Target, bacterial 3-oxoacyl-[acyl-carrier protein] reductase: MVNNAGLNLDQLLPLTNDEDIDRILNLNIGSVIKLTRNVSRVMLKQNSGSIVNISSIIGSRGFKGTSVYSASKAALDGLTRSLARELGSKGIRVNSLAPGFVDTDMTKNMPEKQKSQIIRRTPMGRLGETDDMTGLVRFLLSPESSFMTGQTIAIDGGLTC

Starting minibinder: GLKERVDEVFDDPGGAVFVIRVAELVDGPVEEMPPLPPPRPGEPPKRLLVIQIPVDLAASPEARRAGLAFVDFMVRAVEKVVEELNQ

Structure prediction before any mutation:
Amino acid sequence: MVNNAGLNLDQLLPLTNDEDIDRILNLNIGSVIKLTRNVSRVMLKQNSGSIVNISSIIGSRGFKGTSVYSASKAALDGLTRSLARELGSKGIRVNSLAPGFVDTDMTKNMPEKQKSQIIRRTPMGRLGETDDMTGLVRFLLSPESSFMTGQTIAIDGGLTC
Amino acid sequence: GLKERVDEVFDDPGGAVFVIRVAELVDGPVEEMPPLPPPRPGEPPKRLLVIQIPVDLAASPEARRAGLAFVDFMVRAVEKVVEELNQ
Repeated sequence: MVNNAGLNLDQLLPLTNDEDIDRILNLNIGSVIKLTRNVSRVMLKQNSGSIVNISSIIGSRGFKGTSVYSASKAALDGLTRSLARELGSKGIRVNSLAPGFVDTDMTKNMPEKQKSQIIRRTPMGRLGETDDMTGLVRFLLSPESSFMTGQTIAIDGGLTC
Repeated sequence: GLKERVDEVFDDPGGAVFVIRVAELVDGPVEEMPPLPPPRPGEPPKRLLVIQIPVDLAASPEARRAGLAFVDFMVRAVEKVVEELNQ
């Protein structure tokens, strides 16, 4: 499993074939770089924009079985920092939002032992919800964050602090 | 607000790419993203929010469902933001 919300990736690196490695890297970072290039061209014509990369706490805090996924998400945060330096003078901000574990239909069906371990390790004692994300997304779009660029902001209930 | 949620998938060896913009949802490979409309006369430039939430459609059925569930989660969050901005 290679998603933003999942953690239980039981794919140890020695067991990961070349096709899976290439697919994960192309999907999570290669495609993002290409799209961001095209979007930045439009934002430069307008001298305005806000780019929010969806990374993951896994990119900054490693978990067993997530090595390729973690590398791809850490790369997004590197892209964020570099683009912020390139685009900042043009009124374009670039930040990363790094979710922890969130409450989806998939995590609702997770084995209870696994789910309870995540919740127990989370200082706020729960999974993330959509309302936990809306405030930051709105803030990053608004002039209230006009001096914020190049940042990676974890929303994980304290899991990785 | 958002014109349409991006649930569509392009056939791509690496999976699907979703782009969420403030004015509308678009889908497609990076190089096929349609041109954005120019600003209308007399209006301030539109701000663009680009949130990419890729889904690995070649993954196991469980991983694919988890990816799509997270896309739905983030799309709902963005839709709430757009609704608040329109108030």

All structures and binding effects here were computed, not measured, and may be mistaken.

## Variant 1

Proline 13 to asparagine with lysine 46 to arginine was evaluated for binding, and the prediction was strongly favorable. The starting binder could not be placed reliably on the target, but this one could. Asn13 made no lasting contact and Arg46 only grazed target Gln46 and Ser48, so these loop contacts did not explain the gain. This became the working design.

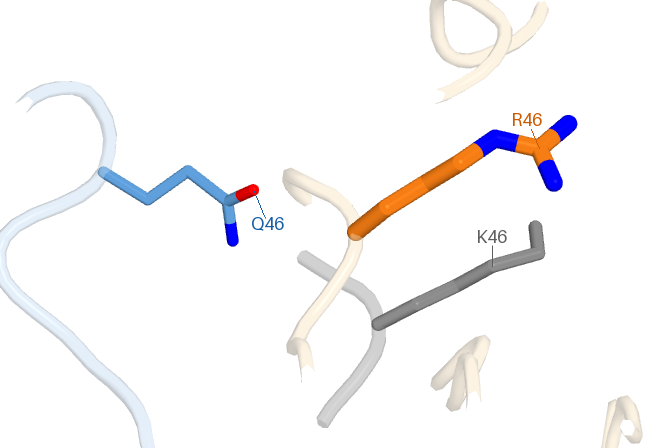
Lysine 46 to arginine near target Gln46, with the old side chain gray, the new one orange and the target blue. Throughout, dashed lines are the polar contacts of just the one model drawn; the text follows the consensus of the predictions, so the two can differ.

## Variant 2

The variant with glutamate 4 to tyrosine, glutamine 52 to asparagine and alanine 66 to glycine was modelled as a much poorer binder. Binder Gln52 had hydrogen-bonded to target Thr36 and Asn53 and paired its backbone with target Val52 and Ile54. Asparagine, one carbon shorter and perhaps unable to reach, merely rested against target Val32. The other two positions had made only marginal contacts. All three mutations were dropped.

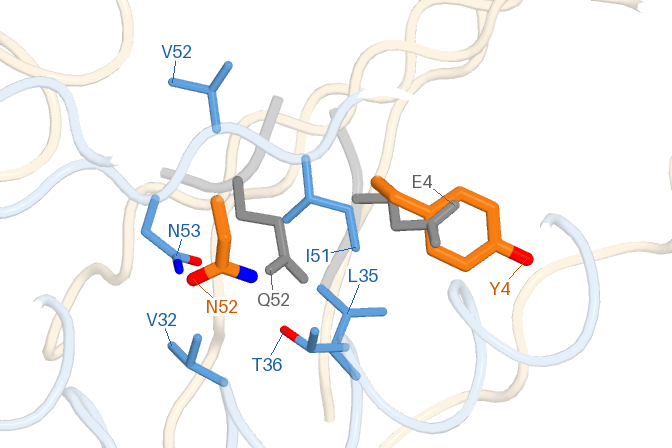
Glutamine 52 to asparagine and glutamate 4 to tyrosine, with target Val32, Leu35, Thr36 and Asn53.

## Variant 3

For proline 34 to lysine, the predicted consequence for complex formation was a large gain. The proline had no stable contact, and the lysine only brushed target Val42. However, the binder shifted, bringing its Val17 onto target Ser31 and Leu35 and its Val22 onto target Leu141, while giving up a salt bridge to target Arg41. Removing a rigid proline may have let the loop settle differently. The mutation was kept.

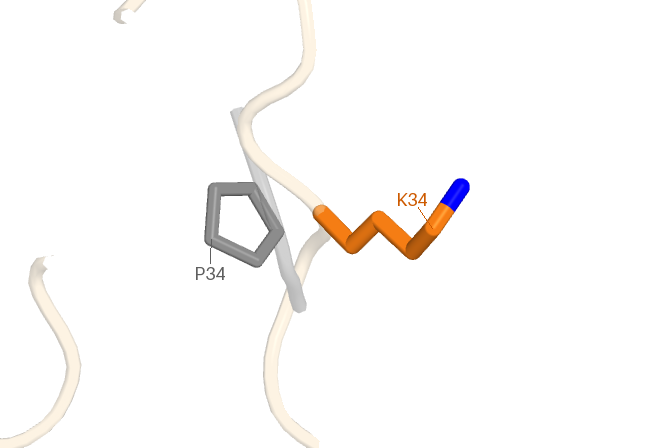
Proline 34 to lysine, with the earlier binder superimposed on the new pose.

## Variant 4

Aspartate 11 to glutamine, isoleucine 51 to methionine and valine 78 to tryptophan were assessed together, and the computed call was strongly unfavorable. Position 11 lost its hydrogen bond to target Ser31, Met51 held target Ile54 but not Val52, and Trp78 lost the valine's contact with target Val137. Compact side chains may fit these sites better, though no single cause was isolated. The working design stayed unchanged.

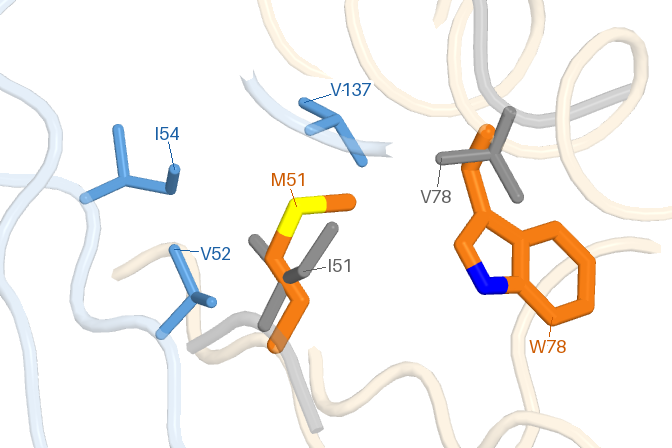
Isoleucine 51 to methionine and valine 78 to tryptophan, with target Val52, Ile54 and Val137.

## Variant 5

With aspartate 11 to tyrosine and alanine 63 to isoleucine, the design behaved in prediction as a severely compromised binder. The loop's hydrogen bond to target Ser31 disappeared again, helix position 63 left target Gly6, and the binder moved. A close approach to glycine plausibly suits alanine better than bulky isoleucine. Neither mutation was retained.

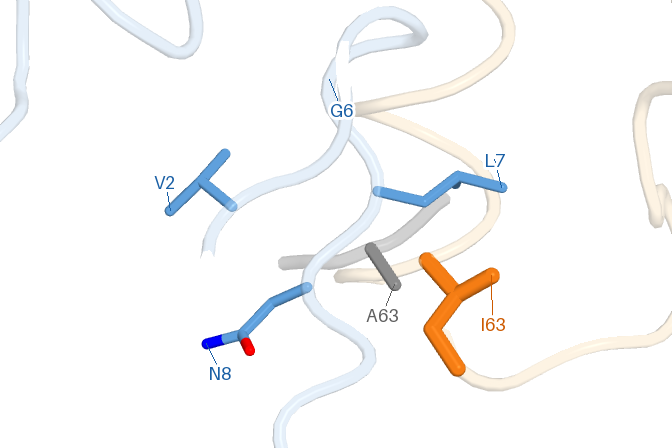
Alanine 63 to isoleucine beside target Val2, Gly6, Leu7 and Asn8.

## Variant 6

Leucine 49 to valine with valine 50 to lysine brought a large predicted loss, leaving no reliable pose. On the binder's strand, Leu49 had covered target Ser50 and Leu141, while Val50 lay against target Val39 and Met43 and paired with the target's backbone. Burying a charge in that nonpolar patch was probably costly, although shortening residue 49 may have contributed. Both were discarded.

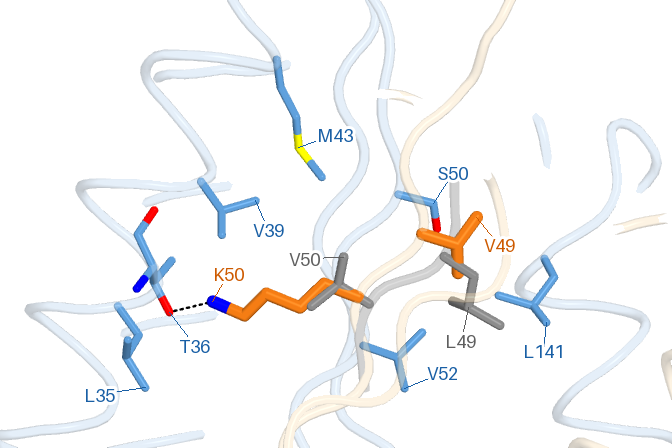
Valine 50 to lysine and leucine 49 to valine, with target Val39, Met43, Ser50 and Leu141.

## Variant 7

Phenylalanine 10 to lysine, phenylalanine 73 to tryptophan and alanine 77 to valine were evaluated jointly, and the prediction was favorable. Position 10 made no lasting contact either way. On the binder's helix, Trp73 covered much the same surface as phenylalanine, including target Val102, Thr104 and Met133. Val77 kept target Thr130 and Met133 and added Thr134 and Val137, suggesting better filling, although binder Val78 lost its contact with target Val137. All three entered the working design.

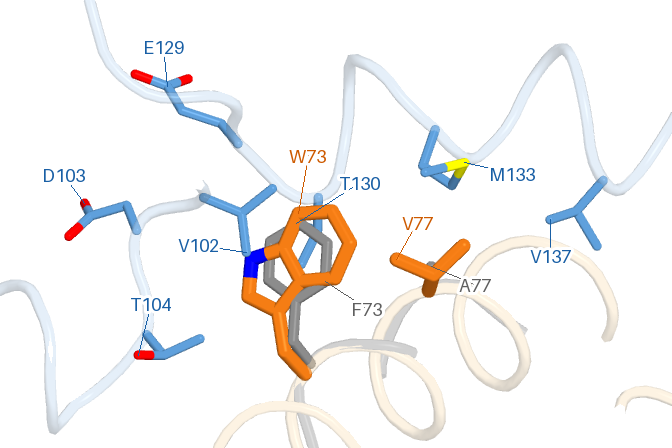
Phenylalanine 73 to tryptophan and alanine 77 to valine, with target Val102, Thr130, Met133 and Val137.

## Variant 8

The variant carrying alanine 58 to glutamate and alanine 66 to tyrosine was computed to be a far weaker binder. Loop residue 58 still only skimmed target Arg23. Tyr66 extended the helix's contact from target Met106 to Asn3, Ala5 and Thr107, but binder Val17, Met33 and Pro35 each lost packing elsewhere. The large ring may have disturbed the wider fit. Neither was kept.

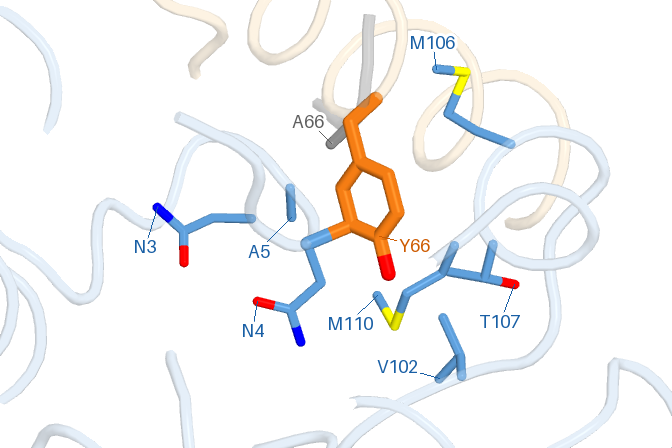
Alanine 66 to tyrosine among target Asn3, Ala5, Met106 and Thr107.

## Variant 9

For asparagine 13 to tyrosine with tryptophan 73 to isoleucine, the expected consequence was a large loss, and no dependable complex emerged. Binder Asn13 had only grazed target Arg23 and Asn26, whereas Trp73 had spanned target Val102, Thr104, Glu129, Thr130 and Met133. Isoleucine probably could not replace that broad ring, though the loop mutation may also have mattered. Both were set aside.

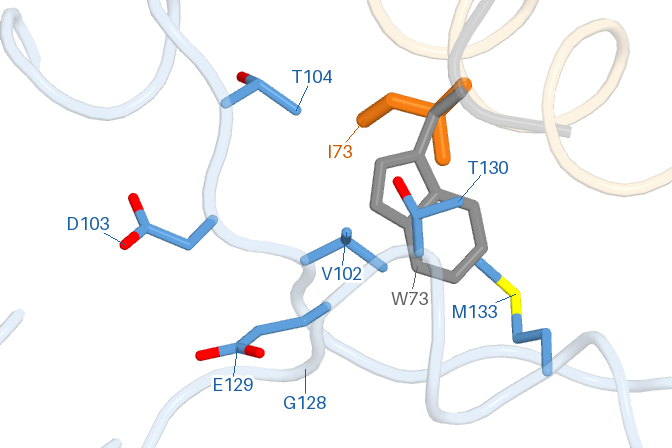
Tryptophan 73 to isoleucine, with target Val102, Thr104, Glu129 and Met133.

## Variant 10

Leucine 2 to valine, lysine 34 to arginine and arginine 46 to asparagine drew a strongly unfavorable binding prediction. Among these loop residues, Val2 lost a faint contact with target Leu141, Arg34 still brushed target Val42, and Asn46 gained a backbone hydrogen bond with target Ser48. Binder Val22 also left target Leu141. These modest changes did not explain so large a drop. The working design stood.

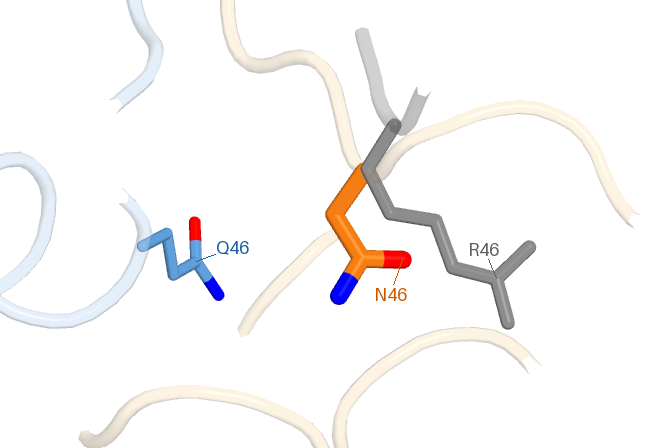
Arginine 46 to asparagine near target Gln46.

## Variant 11

The phenylalanine 70 to asparagine variant was modelled as a poorer binder. The ring had projected from the binder's helix onto target Asn4, Ile54, Pro99 and Val102. Asparagine offered only a hydrogen bond to the Asn4 backbone, and binder Met74 and Lys80 lost contacts too. This single mutation suggested that a polar bond could not replace nonpolar packing here. Phenylalanine stayed.

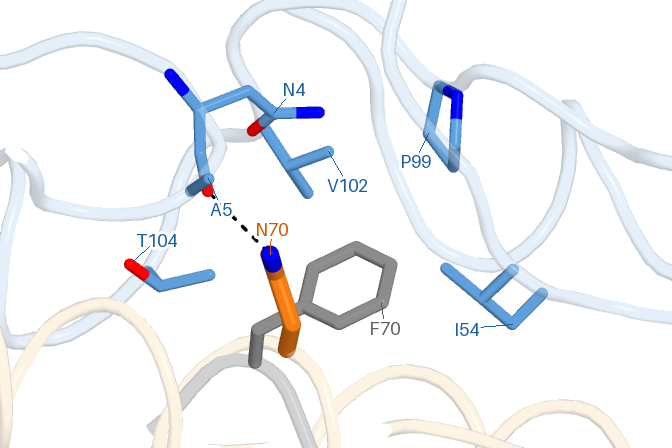
Phenylalanine 70 to asparagine among target Asn4, Ile54, Pro99 and Val102.

## Variant 12

Arginine 47 to proline with tryptophan 73 to phenylalanine made essentially no difference to predicted complex formation. Pro47 loosened the loop's contact with target Leu141, while Phe73 reached the same target residues as tryptophan. Either ring therefore seemed adequate, hinting that variant 7 owed more to its other mutations. The working design kept Arg47 and Trp73.

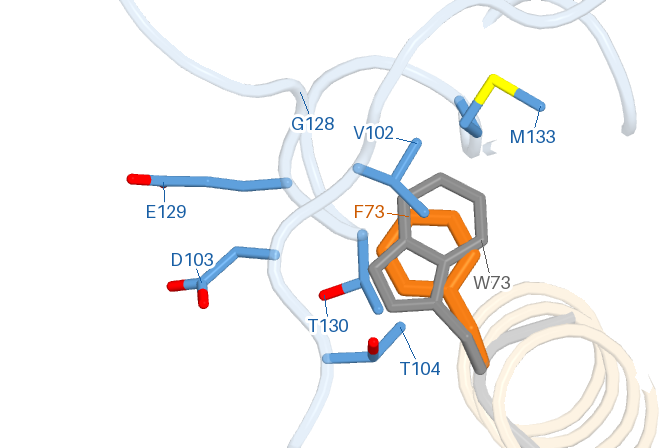
Tryptophan 73 to phenylalanine, with target Val102, Thr104, Thr130 and Met133.

## Variant 13

Proline 35 to glycine and arginine 47 to tyrosine were assessed together, and the computed call was unfavorable. Binder Pro35 had rested on target Val42 and Lys45, whereas glycine barely reached target Asn38. Residue 47 traded target Leu141 for Val42 and Gln46, and binder Leu36 lost its backbone hydrogen bond with that glutamine. The rearranged loops apparently fitted less well, and neither mutation was adopted.

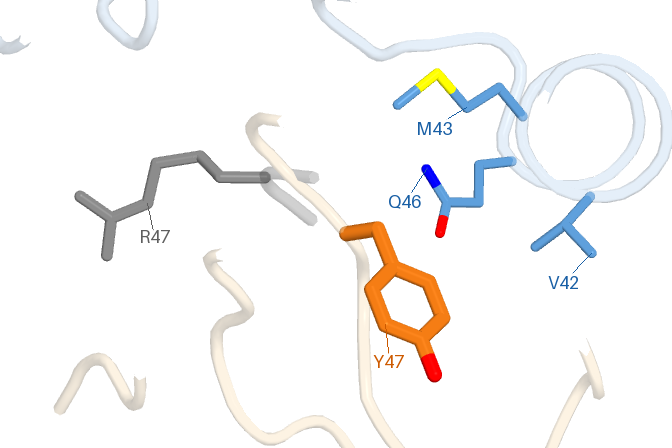
Arginine 47 to tyrosine near target Val42, Met43 and Gln46, with the earlier binder superimposed on the new pose.

## Variant 14

With glutamine 52 to isoleucine and glycine 67 to isoleucine, the design was predicted to be a severely compromised binder, lacking a reliable pose. Isoleucine's side chain cannot hydrogen-bond, probably a liability where binder Gln52 had engaged target Thr36 and Asn53. Added bulk at helix position 67 may also have crowded target Asn4 and Gly6. Both were rejected.

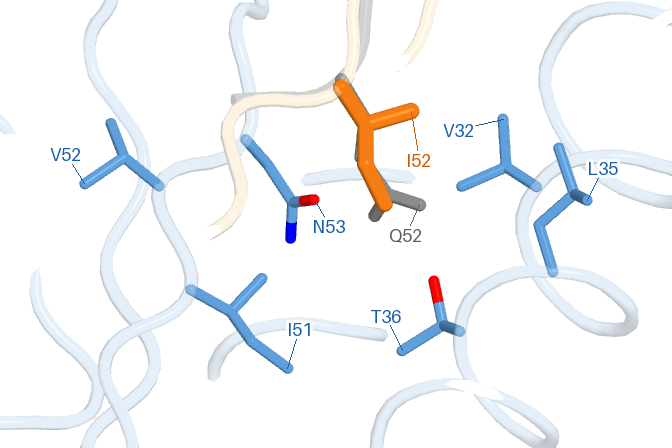
Glutamine 52 to isoleucine, with target Val32, Thr36, Val52 and Asn53.

## Variant 15

For arginine 76 to glutamine, the predicted effect on complex formation was negligible. Both side chains only skimmed target Thr130, so the charge at this helix position seemed unimportant. Arginine was retained.

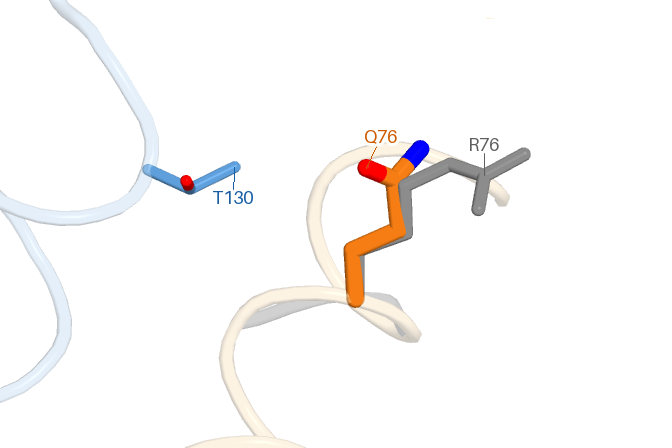
Arginine 76 to glutamine beside target Thr130.

## What the predictions favored

Variant 7 was the best overall, carrying Lys10, Asn13, Lys34, Arg46, Trp73 and Val77: GLKERVDEVKDDNGGAVFVIRVAELVDGPVEEMKPLPPPRPGEPPRRLLVIQIPVDLAASPEARRAGLAFVDWMVRVVEKVVEELNQ

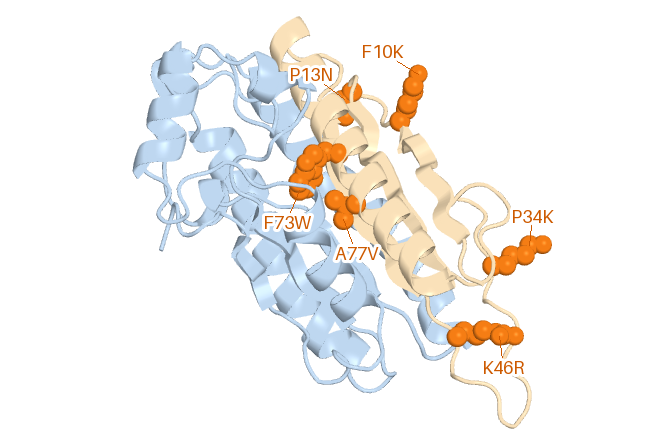
The final complex, with the target pale blue, the binder pale orange and mutated side chains as orange spheres.

The predictions favored a binder strand whose residues 48, 50 and 52 paired with the backbone of target Ser50, Val52 and Ile54, with nonpolar side chains at 48 through 51 and glutamine at 52. On the binder's helix, they favored phenylalanine at 70, phenylalanine or tryptophan at 73, and valines at 77 and 81 against target Thr134 and Val137. Binder Asp56, Lys80 and Glu84 added salt bridges to target Arg23, Asp131 and Arg138, respectively, though these positions and 81 were never varied. In the binder's loops, the preferred pattern was Asp11, Pro35 and lysine rather than proline at 34.

The predictions argued against a charge at binder position 50, a shorter or nonpolar residue at 52, loss of the rings at 70 and 73, and bulk at 63, 66, 67 or 78. Except at 70, those cautions rested on combined mutations and remained inferences.